Mutating a helical minibinder against a TetR-type protein

The target is an HTH tetR-type domain-containing protein, from a family of helix-turn-helix transcriptional regulators.

Target sequence: MARPRSTAADHAILEATRAALVESGWSKLTMSDVAARAGVAKTTLYRRWPGRSELVVDAVAVLFDELELPDRGSLQTDVEGVVLSFARLLDRPETQTALMAVVAESTRDPALRGRIRTALVDRQKRLVLQGRARAQRRGEIPPDEDAQTAARNADLVFDVIAGAVVHRALVSAEKVDATWASTFSRLLIGGLGAVG

The binder is a 92-residue minibinder with three helices.

Starting design: HKSLSQRVLEEGKETFERDFKEFKADVKDDPSLSDDKKLKFAELFGGHMIKAFLEVLRERLEAAGLEADGDSAAATAEFKAMVQRHVDNYLN

A model of the two together, with the target as the first chain:
Amino acid sequence: MARPRSTAADHAILEATRAALVESGWSKLTMSDVAARAGVAKTTLYRRWPGRSELVVDAVAVLFDELELPDRGSLQTDVEGVVLSFARLLDRPETQTALMAVVAESTRDPALRGRIRTALVDRQKRLVLQGRARAQRRGEIPPDEDAQTAARNADLVFDVIAGAVVHRALVSAEKVDATWASTFSRLLIGGLGAVG
Amino acid sequence: HKSLSQRVLEEGKETFERDFKEFKADVKDDPSLSDDKKLKFAELFGGHMIKAFLEVLRERLEAAGLEADGDSAAATAEFKAMVQRHVDNYLN
Repeated sequence: MARPRSTAADHAILEATRAALVESGWSKLTMSDVAARAGVAKTTLYRRWPGRSELVVDAVAVLFDELELPDRGSLQTDVEGVVLSFARLLDRPETQTALMAVVAESTRDPALRGRIRTALVDRQKRLVLQGRARAQRRGEIPPDEDAQTAARNADLVFDVIAGAVVHRALVSAEKVDATWASTFSRLLIGGLGAVG
Repeated sequence: HKSLSQRVLEEGKETFERDFKEFKADVKDDPSLSDDKKLKFAELFGGHMIKAFLEVLRERLEAAGLEADGDSAAATAEFKAMVQRHVDNYLN
């Protein structure tokens, strides 16, 4: 189910939420502090979000609305583009900190984990399916045998791309540059042929 | 030895109690809001909490390879009843 579109006022609130998360951490984050930072009444927040969990999830999720699925003419170069775009998002300190804070807290808060899955994964899966369909129209990969297999493969592709880029950029602390993106894309595409 | 649905229910109750305490302080204690507006915000809060609970329950069951059953239906009913009691008692 799609998340409602953000307005300019919502963007200011979500930015304030990320700032509060970075500066004060999850345990100290309150609706009152976010409202004060954003310059809005507390009731403005409660119209959209019941509490800090839903607010923080949306604050992180909206960053990934900036990801584009480029059409660069081939599956190889499309994957490279997505990898580089995601790496650029992670290069922003507030994105790193907010994402890692949410991930860390989700290990201790199952309700937050479920909210992250709904807000982030479903949207990104749709983008993967769009990219797959584009490659199929170009004749680069065969048509899907059935929708269930296509969905499972899209989930795996999402996991591999997201996991590799996050690990490279934030754990290994190495560059995600054009050369790495190209090599990674060849590995991923070769693997897709092997799993069918 | 609680079922998955019961564990999700208990986690949801804890989240609700935490968020309701903050909501109550922010909205009920605001002297600029009419009782009608306070009640409308309480109903909206309750609706959001129920929606979030159902999404989490669905996700947890799917991740475990389980389908909705009598335990999940009972957990849902109990969560909804708890939310409704808090909303009904909000202004009293």

The site centers on a target helix bearing K42, T43, Y46, R47 and R48, and on P50 in the loop after it. It extends to target T30–S32 and a separate patch around target P110. Binder helices 1 and 2 face this surface. All structures and binding effects here are computed estimates, still to be confirmed by experiment.

Design 1. The mutations are K40→E in binder helix 2 and H86→Y in helix 3, where neither original residue keeps a steady target contact. In this variant, predicted recognition of the target is poorer than in the starting design. E40 grazes target T43, and Y86 makes no steady contact. The pose shifts: binder E22 leaves target M31, and binder R18 trades a hydrogen bond to target S53 for one to the backbone of target R108. Like charges also meet, binder R18 with target R108 and binder D19 with target D109, which may contribute to the loss. Both mutations are dropped.

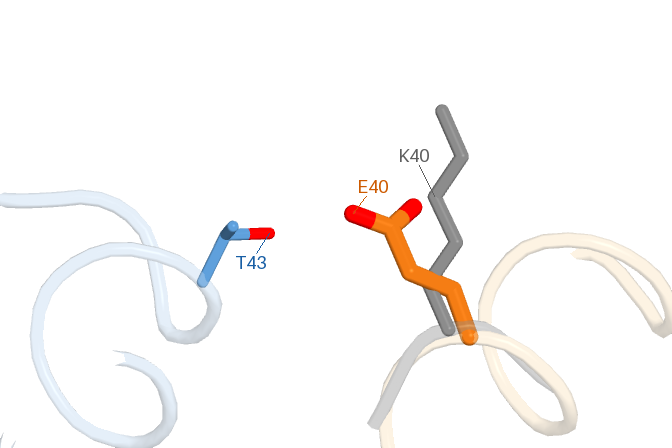
K40→E near target T43, with the earlier binder laid onto the new pose, the old side chain in gray, the new one in orange and target residues in blue. Here and below, any dashes link polar atoms that lie close in one sampled model; the text follows the consensus of the predictions, so the two can differ.

Design 2. H86→Y is now paired with M49→L in helix 2, where the methionine rests against target P50. Introduce these and what you get is a decline in predicted binding. L49 still meets P50 and Y86 has no steady partner, so the contacts do not explain it. Y86 is common to both designs so far, which makes it a suspect, though it has not been tested alone. The starting design stays.

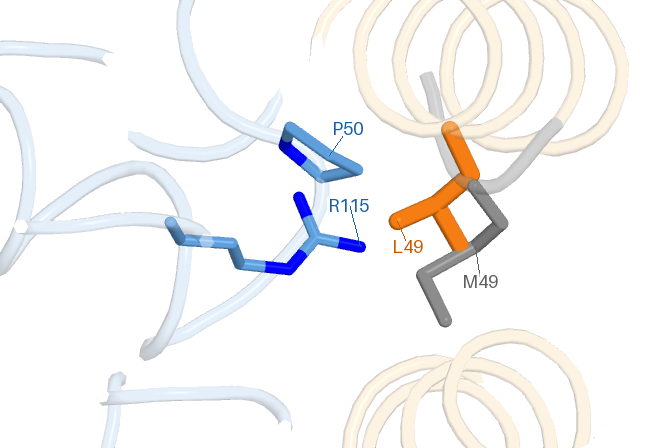
M49→L with target P50 and R115.

Design 3. Y90→F removes a hydroxyl from a loop residue near the binder's C-terminus that has no steady target contact. The modelled interaction between the target and this variant benefits. F90 also stays off the interface, so any effect is presumably indirect, perhaps through the binder's own packing. This becomes the best design so far, and F90 is carried forward.

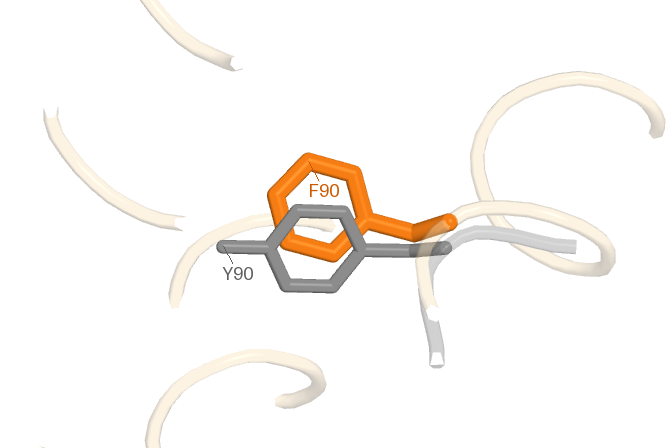
Y90→F, with no target residue close enough to be drawn.

Design 4. D19→E lengthens a helix 1 acid that lies near the like charge of target E54. E59→K reverses the charge of a helix 2 residue with no steady contact. As a result, predicted affinity decreases sharply, and the binder has no reliable placement. The longer acid could aggravate repulsion from E54, or the lysine could be unwelcome on this fairly basic surface; the pair cannot separate these explanations. Neither is kept.

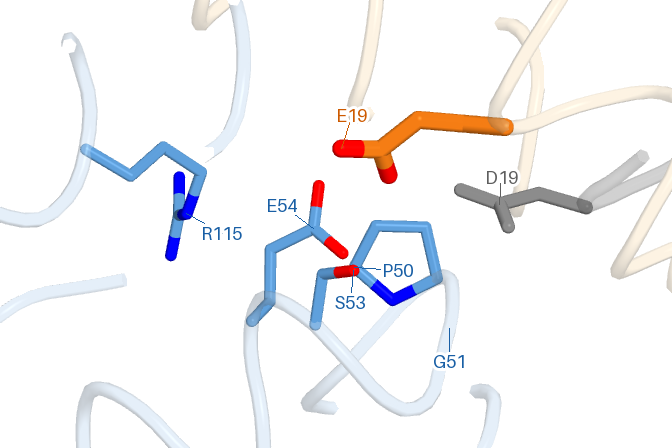
D19→E with target P50, G51, S53, E54 and R115.

Design 5. D26→Y replaces a helix 1 aspartate that lies against target K42 and Y46, forming a salt bridge with the lysine and a hydrogen bond with the tyrosine. In the D26→Y variant, computed recognition is far poorer than in the best design so far. No convincing pose emerges. Tyrosine cannot supply the charge, and its ring is probably too large for a spot where a compact carboxylate serves both partners. D26 stays.

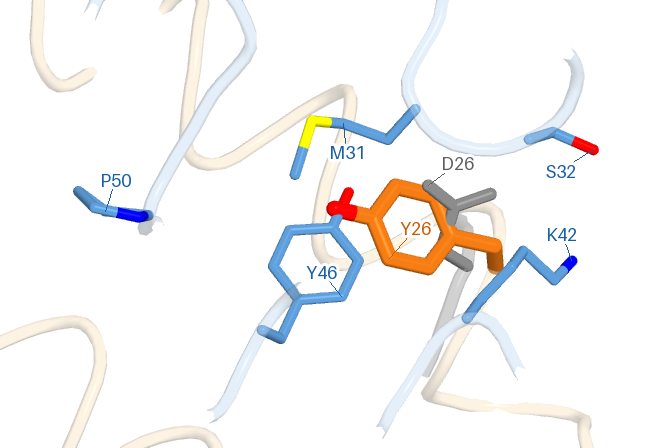
D26→Y laid onto the earlier design's pose, with target M31, S32, K42, Y46 and P50.

Design 6. K21→E changes a helix 1 residue without a steady contact, while F41→K replaces a helix 2 ring that sits against target T43 and R47. Introduce both and a steep decline in binding is predicted, with the pose left uncertain. A lysine beside target R47 and near target K42 would plausibly be repelled, although K21→E may share the responsibility. Both are set aside.

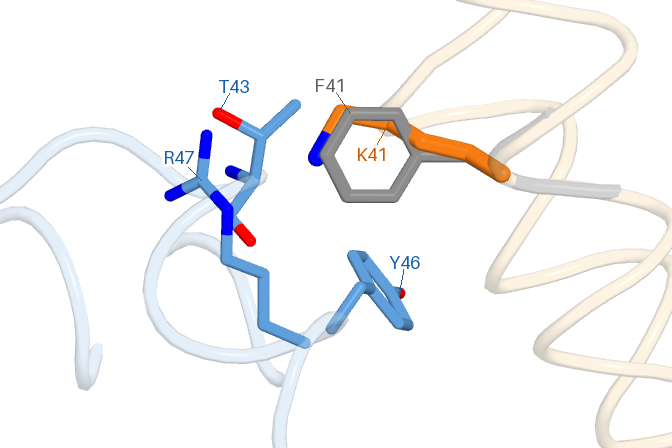
F41→K laid onto the earlier design's pose, with target T43, Y46 and R47.

Design 7. F41→W alone enlarges that same ring beside target T43 and R47. The predicted interaction suffers badly, and again the binder finds no dependable position. Tryptophan preserves aromatic character, so the likely difficulty is size, with too little room for an indole against the target helix. The mutation is not kept.

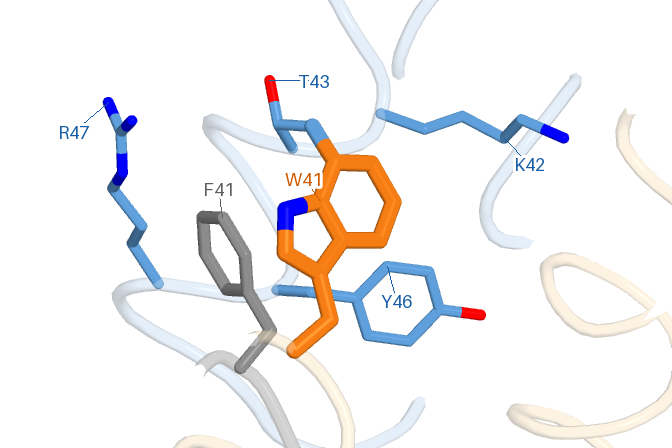
F41→W with target K42, T43, Y46 and R47.

Design 8. F45→Y adds a hydroxyl to the helix 2 ring that leans on target P50. As a result, expected affinity falls steeply, and no pose can be trusted. Proline offers a nonpolar face and no hydrogen-bond donor, so the hydroxyl may be crowded or buried without a partner. F45 stays.

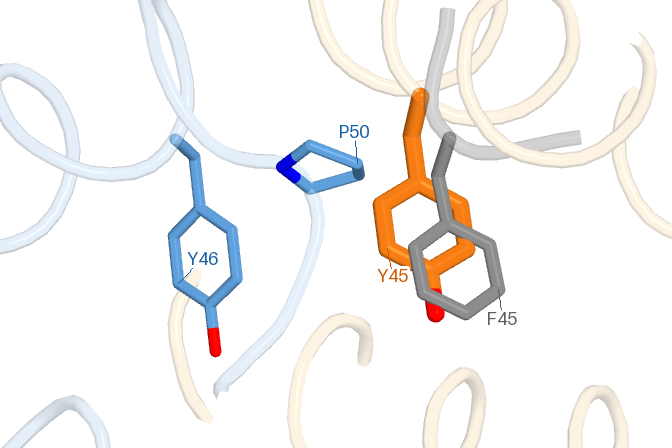
F45→Y with target Y46 and P50.

Design 9. E59→R puts a positive charge in place of the helix 2 glutamate, which has no steady contact at this stage. In this variant, modelled recognition is much poorer than in the best design so far. R59 does form a salt bridge with target D122, but that residue lies outside the original site, and an attractive pair need not mean a better complex. Together with design 4, this suggests that positive charge suits position 59 poorly. E59 is retained.

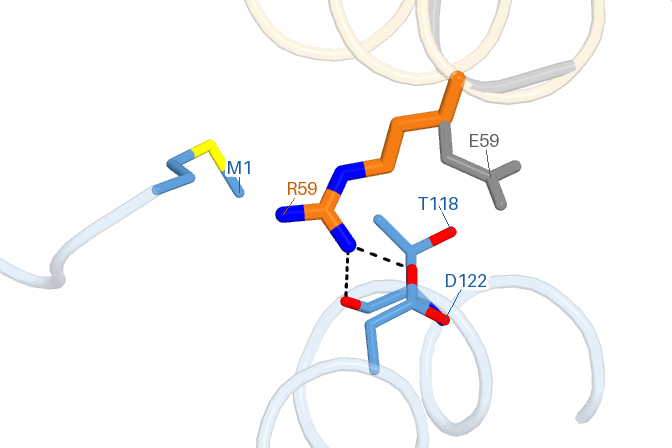
E59→R with target M1, T118 and D122, the earlier binder laid onto the new pose.

Design 10. D19→S removes the binder charge near target E54, and K40→E again reverses a lysine with no steady contact. Introduce this pair and what you get is an improvement in predicted binding. S19 has no steady partner, while E40 lightly brushes target T43 and R47. The pose shifts: binder T15 settles against target D109, binder R18 exchanges its salt bridge to D109 for a hydrogen bond to the backbone of target R108, and binder E22 loses target T30 and M31. Design 1 shifted somewhat similarly but left D19 beside target D109, so removing that acid may make the new pose more comfortable. Design 1 also carried Y86, however, and neither mutation is isolated. Both join F90 in the best design so far.

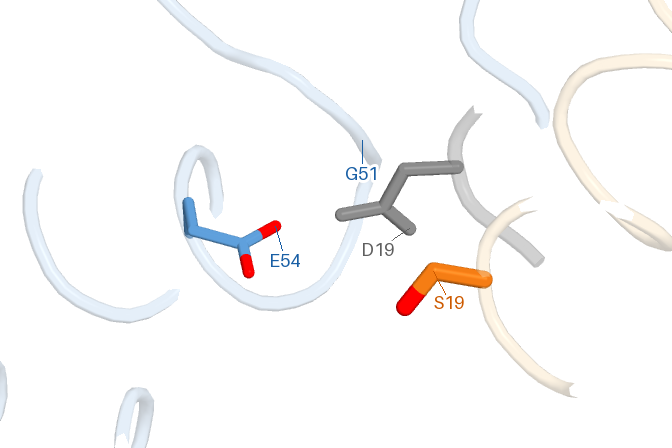
D19→S with target G51 and E54.

Design 11. T15→V swaps a hydroxyl for a methyl where helix 1 meets target D109. L33→N changes a binder loop residue that now has no steady contact. The computed interaction is essentially unaffected. V15 still lies against D109, N33 just reaches target K42, and binder D26 gains contact with target M31. Threonine and valine are similar in shape, which may be enough here. Neither mutation is adopted.

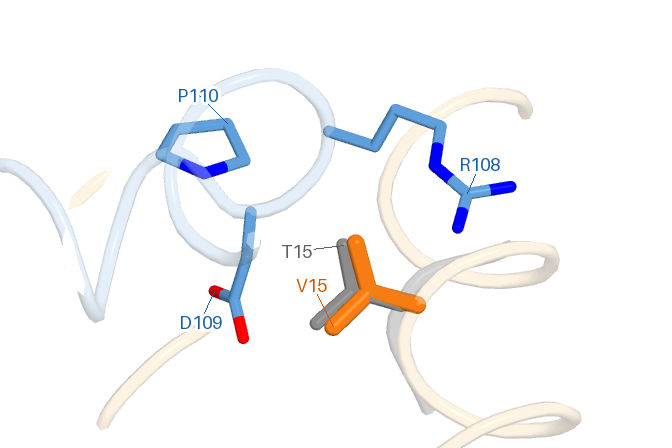
T15→V with target R108, D109 and P110.

Design 12. E11→I replaces a helix 1 glutamate that rests on target P110. With this mutation, predicted affinity holds about level. I11 makes the same contact. Glutamate's methylene groups may already provide what the proline needs, leaving little for a more hydrophobic residue to add. E11 stays.

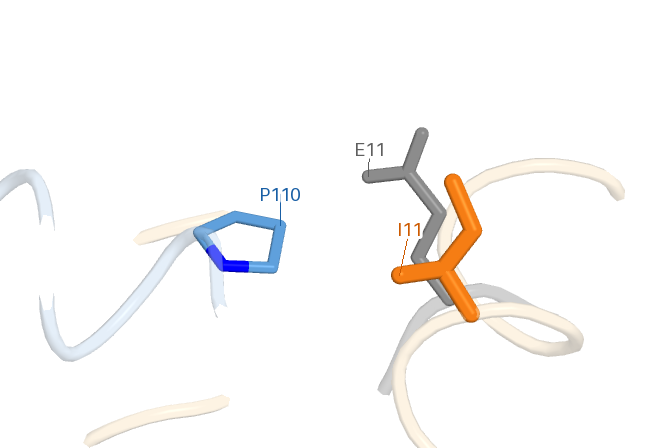
E11→I with target P110.

Design 13. Both H48→Y and V56→I enlarge helix 2 residues. H48 hydrogen-bonds to the backbone of target Y46 and R47 and nestles against target R48 and P50, while V56 contacts target P110 and A111. In this variant, predicted recognition is far poorer than in the best design so far, with no credible pose. Tyrosine probably cannot reproduce histidine's hydrogen-bond geometry, and isoleucine may crowd its patch. Either could be responsible, and both are dropped.

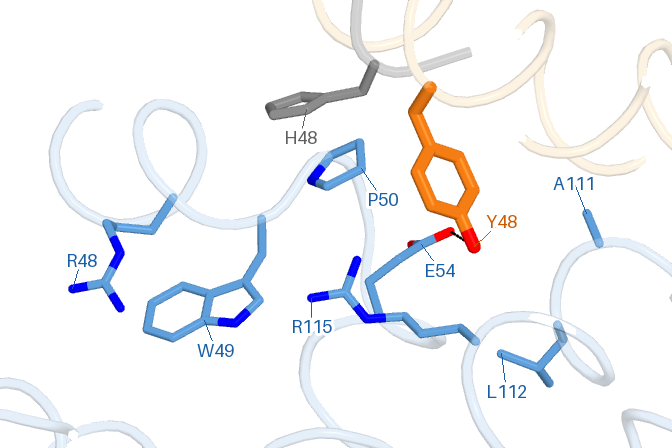
H48→Y with target R48, W49, P50, E54, A111, L112 and R115.

Design 14. F41→A removes the ring that now lies against target K42, T43 and Y46. It comes with M49→L, at a position only grazing target P50. Introduce the two and modelled binding improves. A41 makes only slight contact with target T43 and Y46, L49 still skims P50, and binder D26 gains packing against target K42. Less bulk at 41 may let neighboring residues seat better, consistent with the poor results for tryptophan and lysine. Leucine may also contribute, despite its appearance in design 2. Both are carried into the best design so far.

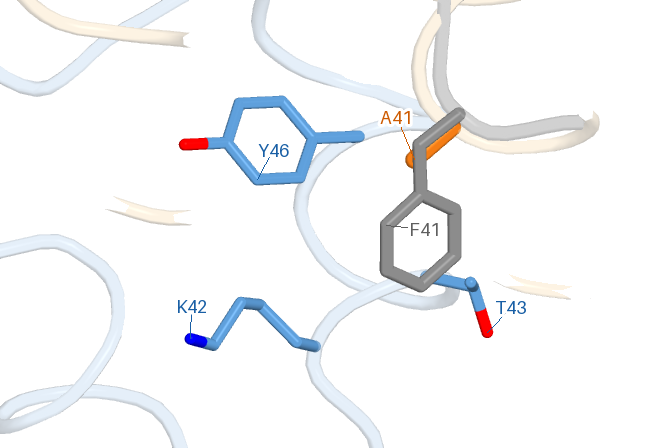
F41→A with target K42, T43 and Y46.

Design 15. L44→F puts a ring in place of a helix 2 leucine that contacts target Y46 and R47. The interaction is predicted to be largely unaffected. F44 keeps both partners and binder A41 packs more fully on Y46, but binder E40 loses the salt bridge it has by now formed with R47. The gain and loss may cancel. L44 stays.

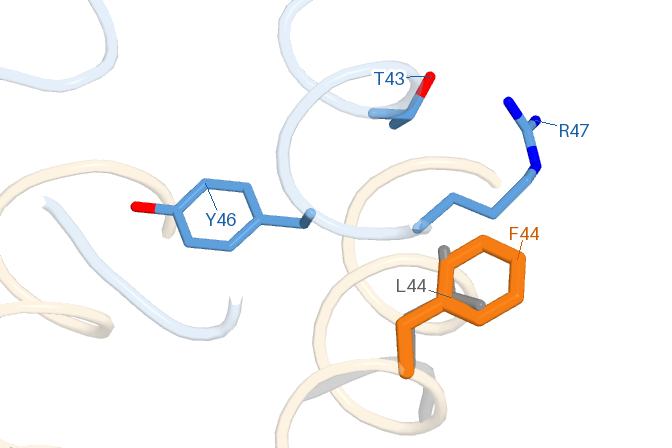
L44→F with target T43, Y46 and R47.

Design 16. Q84→K adds a charge to helix 3 at a position with no steady target contact. Expected affinity holds roughly steady. K84 likewise has no partner and is probably too distant to matter. The mutation is not carried forward.

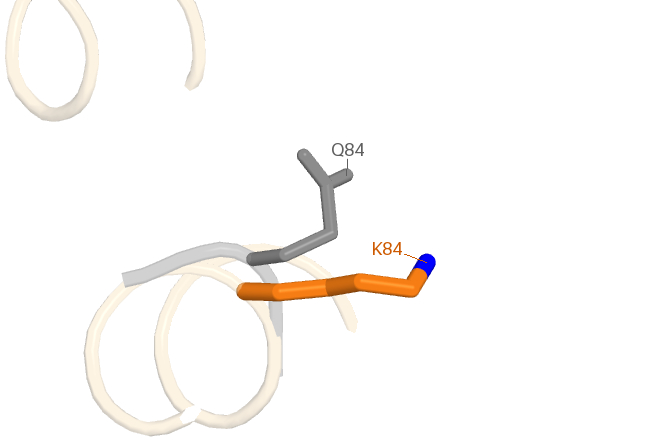
Q84→K, with no target residue near enough to show.

Design 17. R18→K replaces the helix 1 arginine that lies against target R108, despite their like charges, and hydrogen-bonds to its backbone. E59→D shortens the acid that now forms a salt bridge with target R117. In this variant, computed recognition is poorer than in the best design so far. K18 pairs with target E105 instead, D59 scarcely reaches R117, and binder E11 loses target P110. Both substitutions conserve charge, so reach and hydrogen-bond geometry probably matter, though their shares are unknown. Neither is kept.

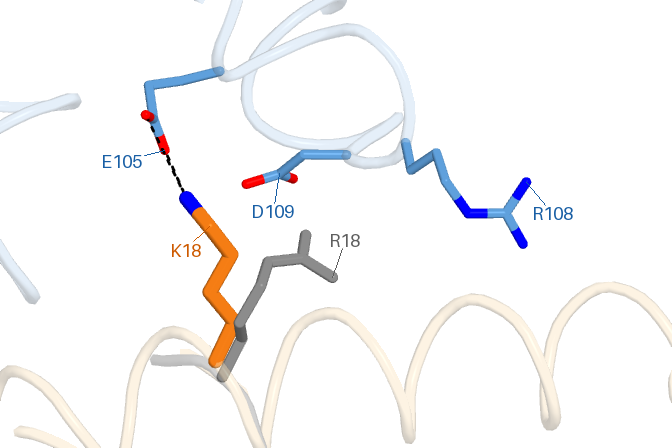
R18→K with target E105, R108 and D109.

The best design overall is design 14, carrying D19→S, K40→E, F41→A, M49→L and Y90→F. Its predicted binding is far better than that of the starting design, and its interface is modelled with confidence.

Final sequence: HKSLSQRVLEEGKETFERSFKEFKADVKDDPSLSDDKKLEAAELFGGHLIKAFLEVLRERLEAAGLEADGDSAAATAEFKAMVQRHVDNFLN

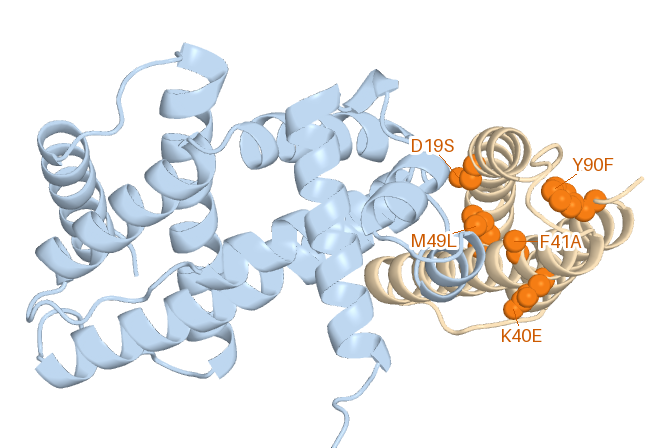
The final complex, with the target in pale blue, the binder in pale orange and side chains that differ from the start as orange spheres.

For this target, the predictions favor a binder with acids facing its basic residues: D26 and D30 at target K42, E40 at target R47, and a full-length glutamate at 59 for target R117. Compact D26 also hydrogen-bonds to target S32 and Y46. Nonpolar binder residues F23, V27 and L44 surround target Y46, while F45 covers target P50 and H48 bonds to the nearby backbone. At the second patch, binder T15 and R18 engage the backbone of target R108, and binder E11 and V56 meet target P110.

The predictions also favor a small neutral residue at binder position 19 and a small one at 41, although each arrived with a partner mutation, and phenylalanine at 90, away from the interface. Binder positions 11, 15, 33, 44 and 84 appear to tolerate the substitutions tried. They argue against tyrosine at 26 or 45, tryptophan at 41 and positive charge at 59, and, on evidence from paired mutations only, against lysine at 41, tyrosine at 86, enlarging 48 and 56 together, or shortening 18 and 59 together.